# Side-chain swaps in a nanobody against a peptidyl-prolyl cis-trans isomerase

The target was a peptidyl-prolyl cis-trans isomerase from Bacteroidota.

Target sequence: MRTTPSGLQYTILKKGSGPKAETGKEILLFETTSYRNGTVLYSNENSTSPVKVLIGGNQATQAVDEALVGMRAGEIKKIIAPPYLVKRKDYPENVHPDSTLVIKMILHKIL

Starting nanobody, numbered sequentially along the chain: QVQLQESGGGLVQPGGSLRLSCAASGTIDVGNRVGWYRQAPGKERELVASIQGLFFIDYAESVEGRFTISRDNVKNTLYLQMNSLKPEDTAMYYCRDMDTDSWGQGTQVTVSS

This is the structural model for those sequences.
């Protein structure tokens, strides 16, 4: 488990291949977000549609946006994000504020 | 087929606030992208804000910093908090499940002195 300067913790569960994702690229992502105790808040792994994210486009949390940079297609990355990296303007209605979130990220494709 | 119903529109003065709600008749897959569109008289319908999951959010540039989209997956309800309203925000506002292409009937927002 590594920690970035922002305080984001991560580990790579599966290596990807091909070009690295970078700021300004659109990517397709599957992810599962849970509380630290393992309670799942959201997952699109069973959805027909991955999320499309413009890296650096203010469409994802700071944690996810940071973690996407340098991933390769097929990579699975687990991040542990403190509250200040997942707070947008407001928290979702059913998420406890000031929660540390665990996010399993599967980079499906770089567009 | 899940049906969508908007509420919370009305007449408000410039600088005011409104909170729109979109109630779904049943469960919406949390992975679906859902959003708010608006259509002003004589203009094309435009995407205002969308959310996929809980945390993947996109705003039109004209509303960023003033509007906040959120969803409550337990209540199957989508929200749009609109602050610092301007006359140019006057429009019919629609919610949409963008994965199923389902639309609500719309709620009117009018910003006028």

All structures and binding effects here were model predictions, and experiments might show something different.

## 1. Positions 31 and 56

The first mutant swapped G to A at position 31 in CDR1 and F to Y at position 56 in CDR2. G31 had grazed target Y42, N44 and S47, while F56 lay against target L29, E31, V51, V53, A60 and V64.

The pair was a predicted gain and became the current lead. A31 rested on target N44. Y56 kept the ring's contacts except V64 and hydrogen-bonded to target E31, although binder R19 lost its salt bridge to target E93 and binder L54 left target L41 and Y42. Tyrosine plausibly suited a greasy pocket containing an acid, but neither swap was tested alone.

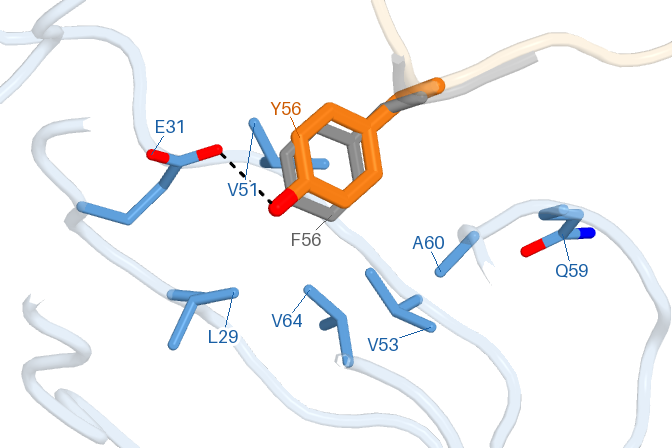
F to Y at position 56, with the old side chain gray, the new one orange, and target residues including L29, E31 and V51 blue. In every panel, a dashed line is a polar contact in that particular model; some don't hold up in repeat predictions, and the text doesn't count them.

## 2. Positions 52, 53, 56 and 57

This mutant combined Q to W at position 52, G to A at 53, Y to L at 56 and I to S at 57, all in CDR2. Q52 had hydrogen-bonded to the backbone of target S49, G53 had brushed target Y42, Y56 had filled the pocket, and I57 had paired backbones with target Q59.

It underperformed badly in silico, and no reliable binding arrangement emerged. Loss of the pocket's aromatic ring was one possible cause.

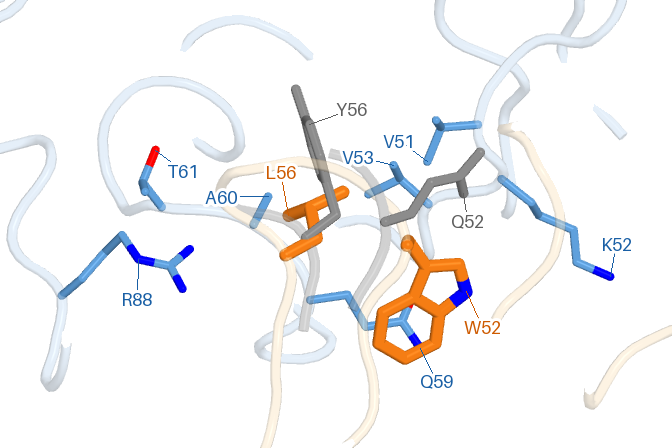
Y to L at position 56 and Q to W at 52, near target V51, V53 and A60.

## 3. Positions 33 and 56

Next came R to S at position 33 in CDR1 and Y to I at position 56. R33 had only skimmed target V51 and K52, whereas Y56 had been hydrogen-bonded to target E31.

The predicted loss was large. The nanobody could not be placed with confidence, perhaps because isoleucine, though hydrophobic, offered neither tyrosine's flat face nor its hydroxyl.

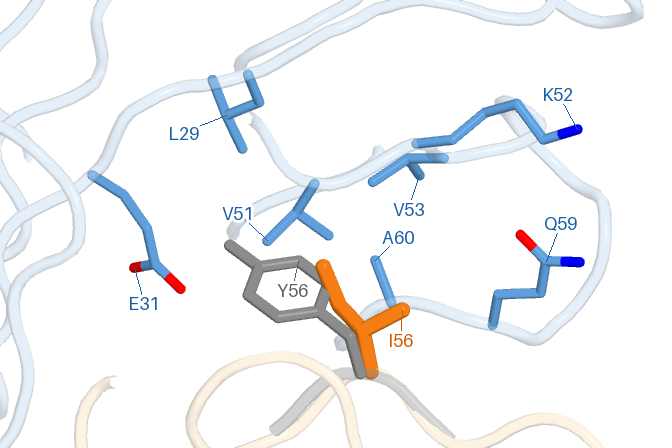
Y to I at position 56, among target L29, E31, V51 and V53.

## 4. Positions 31, 52, 54 and 57

The swaps were A to V at position 31, Q to R at 52, L to D at 54 and I to R at 57. On the target, A31 had touched N44, Q52 had met S49 and V51, L54 had leaned on P92, and I57 had bonded to Q59.

Together they were expected to hurt severely. The complex became uncertain even with Y56 retained, suggesting that new charges fitted poorly beside nonpolar surfaces such as target V51 and P92.

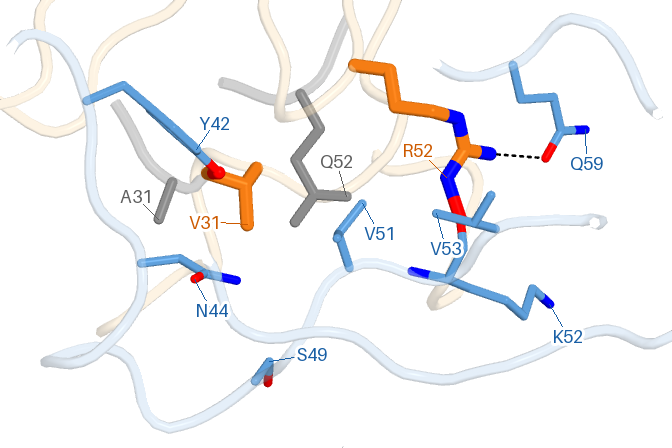
Q to R at position 52 and A to V at 31, with target Y42, N44, S49 and V51.

## 5. Positions 54 and 56

L to I at position 54 accompanied Y to E at position 56. The leucine had rested on target P92, and the tyrosine had occupied the pocket around target E31.

This pair was predicted to be very harmful, leaving no dependable structure. Glutamate would have brought a negative charge among hydrophobic residues and beside another acid, a likely penalty.

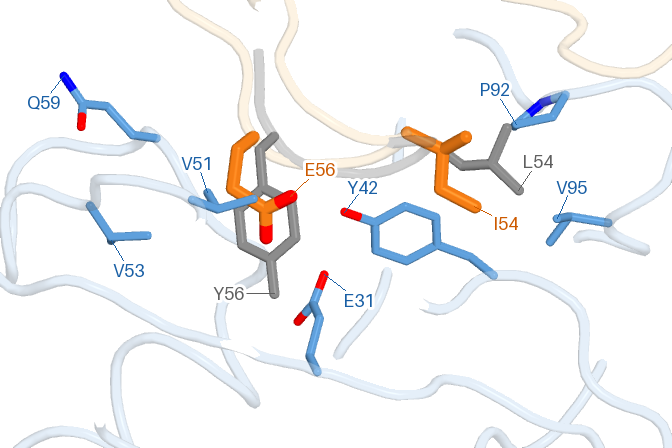
Y to E at position 56 and L to I at 54, with target E31, V51 and P92.

## 6. Positions 57 and 99

This mutant carried I to V at position 57 and D to M at position 99 in CDR3. I57 had shared a backbone hydrogen bond with target Q59, and D99 had hydrogen-bonded to target S49.

It outperformed the current lead in silico and replaced it. V57 kept the backbone bond and also nestled against Q59, while M99 merely grazed S49. In the framework, R19 regained target E93, and T68 and D72 met target D90 and N94, respectively; binder F55 left target T33. The smaller valine may have let the nanobody settle closer, though its contribution was not isolated.

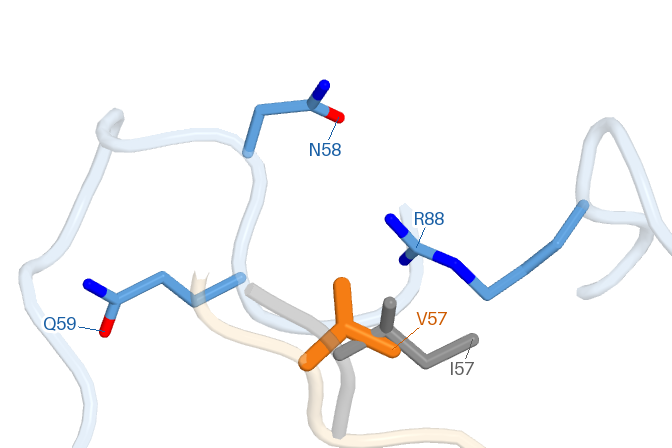
I to V at position 57, beside target N58, Q59 and R88.

## 7. Positions 53, 55, 56 and 57

CDR2 received G to D at position 53, F to V at 55, Y to L at 56 and V to E at 57. F55 had contacted target T61, P92, V95 and L101, while G53, Y56 and V57 had faced target Y42, the pocket and Q59, respectively.

A large predicted loss followed, with no trustworthy placement. Removing both rings while adding acids probably stripped away much of the hydrophobic fit.

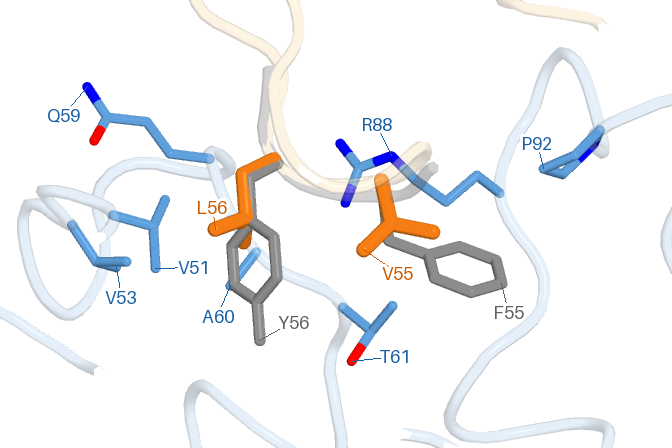
F to V at position 55 and Y to L at 56, overlaid on the earlier pose near target V51, T61 and P92.

## 8. Positions 56 and 57

Here the swaps were Y to F at position 56 and V to G at position 57. Y56 had hydrogen-bonded to target E31, and V57 had lain along target Q59.

The mutant underperformed sharply in silico, and its binding geometry was unresolved. Because the starting design had accommodated F56, suspicion fell on glycine, whose flexibility could have loosened the backbone pairing. The missing hydroxyl may also have mattered.

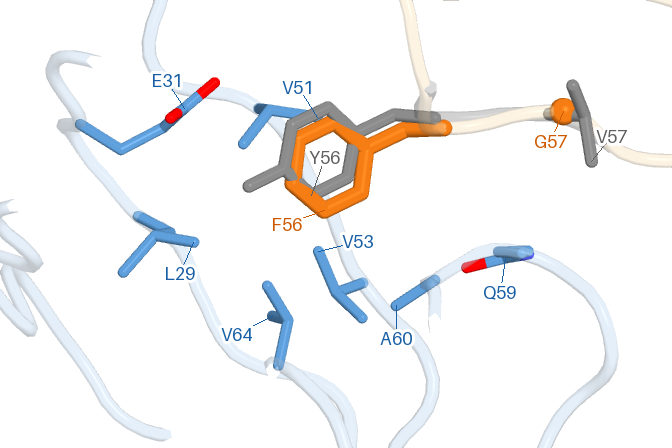
Y to F at position 56 and V to G at 57, with target E31, V53 and Q59.

## 9. Positions 31, 53, 54 and 56

A to N at position 31 came with G to A at 53, L to A at 54 and Y to P at 56. The old residues had met target N44, Y42 (faintly), P92 and the pocket, in that order.

The combination was expected to hurt greatly and gave no credible complex. Proline removed the aromatic ring and restricted the backbone, either of which could have disrupted CDR2.

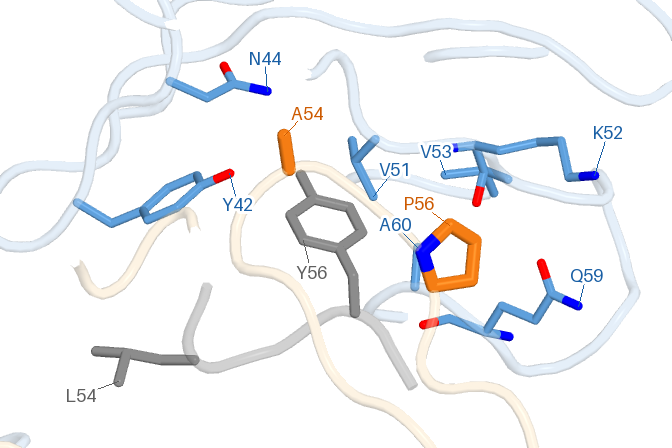
Y to P at position 56 and L to A at 54, superimposed on the earlier pose near target Y42, V51 and V53.

## 10. Positions 33 and 58

This mutant paired R to E at position 33 with D to T at position 58 in CDR2. R33 had lightly touched target V51 and K52, and D58 had hydrogen-bonded to target Q59.

The result was a predicted loss. E33 found no lasting partner, T58 only brushed Q59, and binder D72 came off target N94. These thinner contacts may have contributed, as may the charge reversal.

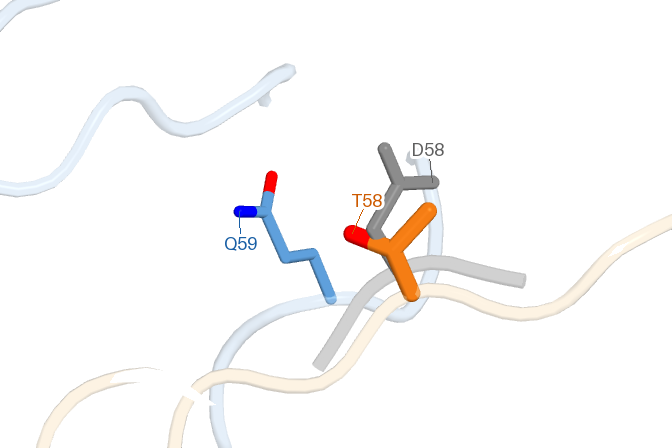
D to T at position 58, next to target Q59.

## 11. Positions 31, 32, 58 and 99

The swaps spanned all three CDRs: A to P at position 31, N to D at 32, D to H at 58 and M to D at 99. A31 had touched target N44, N32 had lacked a stable partner, D58 had bonded to target Q59, and M99 had skimmed target S49.

The set was predicted to be helpful and became the current lead. D32 lay against target Y42 and hydrogen-bonded to it, while binder V30 withdrew from that ring and framework S70 reached target D90. P31 and D99 made no persistent contact, and H58 scarcely met Q59. A carboxylate pairs well with a tyrosine hydroxyl, making D32 a plausible but unproven contributor.

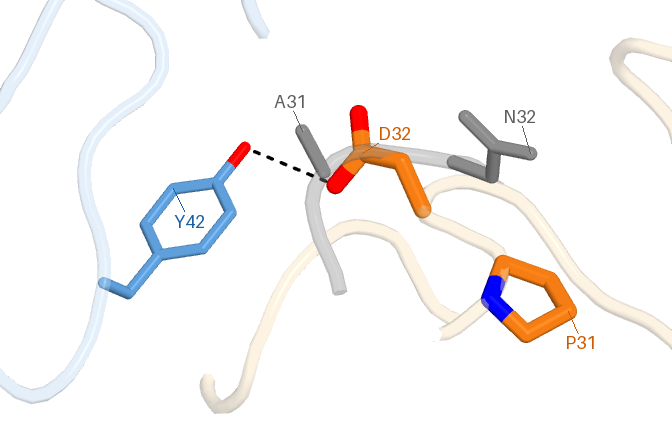
A to P at position 31 and N to D at 32 near target Y42, with the old binder laid onto the new pose.

## 12. Positions 54 and 56

L to I at position 54 was combined with Y to P at position 56. L54 had by now been resting on target L41, Y42 and P92, with Y56 still in the pocket.

The predicted loss was severe, and the nanobody's position was indeterminate. An underfilled pocket was again a likely cause, although isoleucine's branching could also have interfered.

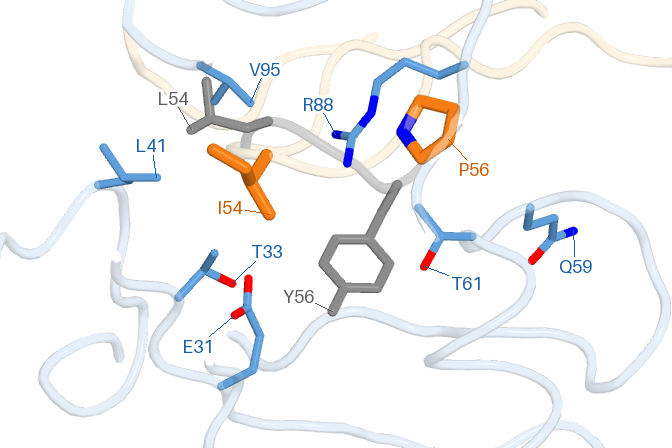
L to I at position 54 and Y to P at 56, with target E31, T33 and L41.

## 13. Positions 55 and 57

This mutant swapped F to G at position 55 and V to Y at position 57. F55 had sat among target T61, Y91, P92 and L101, and V57 had contacted target Q59 and D90.

It underperformed heavily in silico. The nanobody shifted, G55 only grazed target Q59, and binder R19 lost its salt bridge. Y57 kept the backbone pairing and hydrogen-bonded to the backbone of target D90. New polar contacts apparently could not replace the phenylalanine's hydrophobic packing.

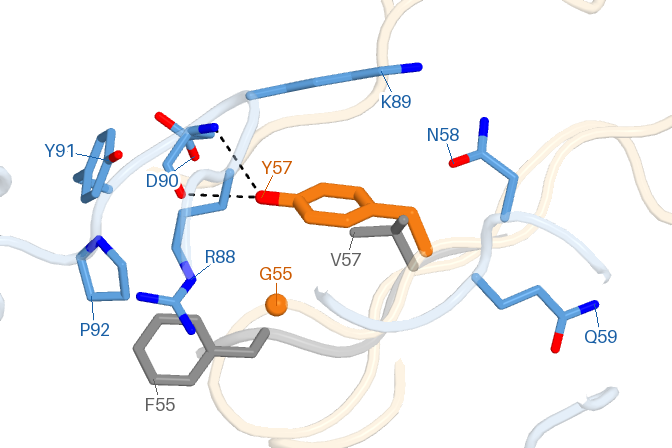
V to Y at position 57 and F to G at 55, near target Q59, D90, Y91 and P92.

## 14. Positions 52, 56, 57 and 58

Q to V at position 52 joined Y to A at 56, V to I at 57 and H to Y at 58. Q52 had engaged target S49 and V51, Y56 the pocket, and V57 target Q59 and D90, while H58 had hardly reached Q59.

These swaps were predicted to be highly harmful, and no convincing arrangement was found. Earlier leads had carried I57, so shrinking Y56 to alanine seemed a likelier cause.

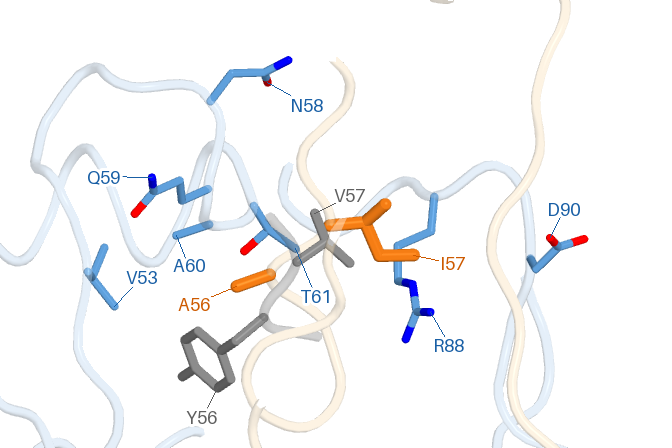
Y to A at position 56 and V to I at 57, with target V53, Q59, A60 and D90.

## 15. Positions 54 and 58

The swaps were L to Y at position 54 and H to L at position 58. L54 had covered target L41, Y42 and P92, and H58 had been in glancing contact with target Q59.

The pair was expected to hurt substantially. Y54 kept Y42 and P92 but not L41, and L58 settled against Q59. Binder F55 lost target T61 and P92, while binder Q52 moved its hydrogen bond from target S49 to K52. The bulkier tyrosine may have displaced its neighbour F55, outweighing contacts gained elsewhere.

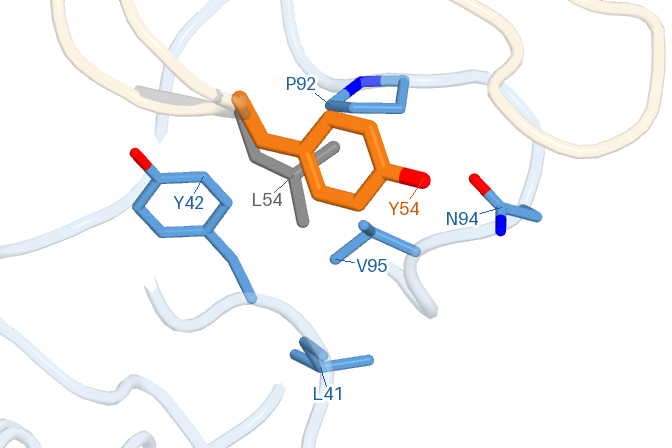
L to Y at position 54, beside target L41, Y42 and P92.

## 16. Positions 32, 53, 55 and 56

This mutant combined D to S at position 32, G to Y at 53, F to Y at 55 and Y to F at 56. D32 had bonded to target Y42, which G53 brushed; F55 had occupied the patch around target P92, and Y56 had bonded to target E31.

The outcome was a large predicted loss, without a reliable structure. Crowding at position 53 and removal of hydrogen-bonding groups were both possible reasons.

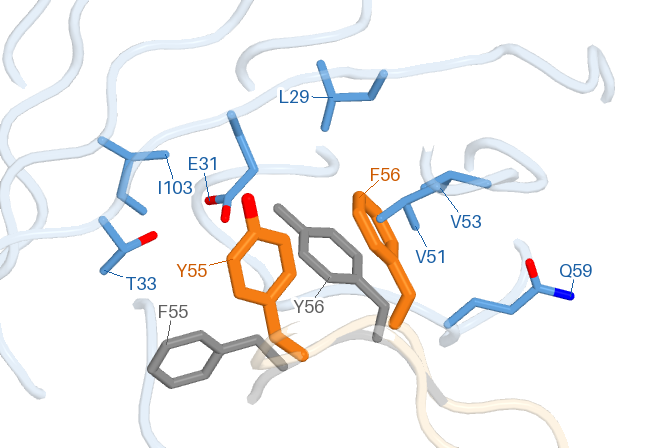
F to Y at position 55 and Y to F at 56, overlaid on the earlier pose near target E31, T33 and V51.

## What the predictions favored

Mutant 11 was the best overall, far outperforming the start in silico with a confidently modelled interface. It differed from the start by P31, D32, Y56, V57 and H58.

Final sequence: QVQLQESGGGLVQPGGSLRLSCAASGTIDVPDRVGWYRQAPGKERELVASIQGLFYVHYAESVEGRFTISRDNVKNTLYLQMNSLKPEDTAMYYCRDMDTDSWGQGTQVTVSS

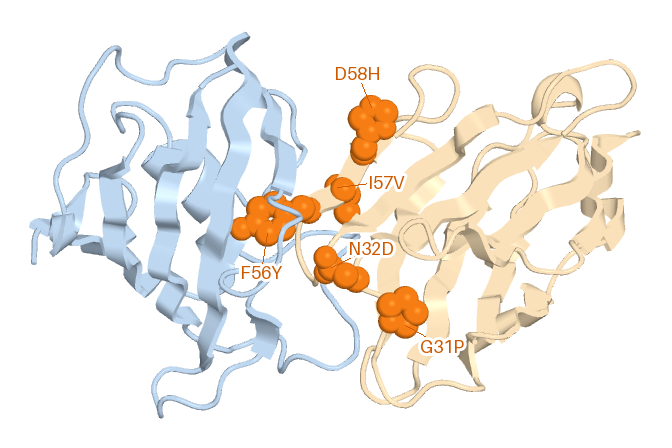
The final complex, with the target pale blue, the binder pale orange and side chains that differ from the start as orange spheres.

The predictions favored an interface centred on CDR2. Tyrosine at 56 matched a hydrophobic pocket containing target E31, phenylalanine at 55 covered the patch around target P92, and leucine at 54 spanned target L41, Y42 and P92. Position 57 suited a compact branched residue, with its backbone paired to target Q59. Hydrogen-bonding side chains supported this core, with Q52 at target S49 and D32 at target Y42. The framework lay along target K89, D90, E93 and N94, including a salt bridge from binder R19.

The predictions disfavored mutants with a nonaromatic residue at 56, a smaller one at 55, glycine or charge at 57, or any replacement at 52 through 54. Because every mutant carried several swaps, these preferences were inferred from combinations. All the predicted gains preserved binder residues 52 through 55 and changed 56 and 57 only conservatively, with bolder swaps confined to the edges of the interface.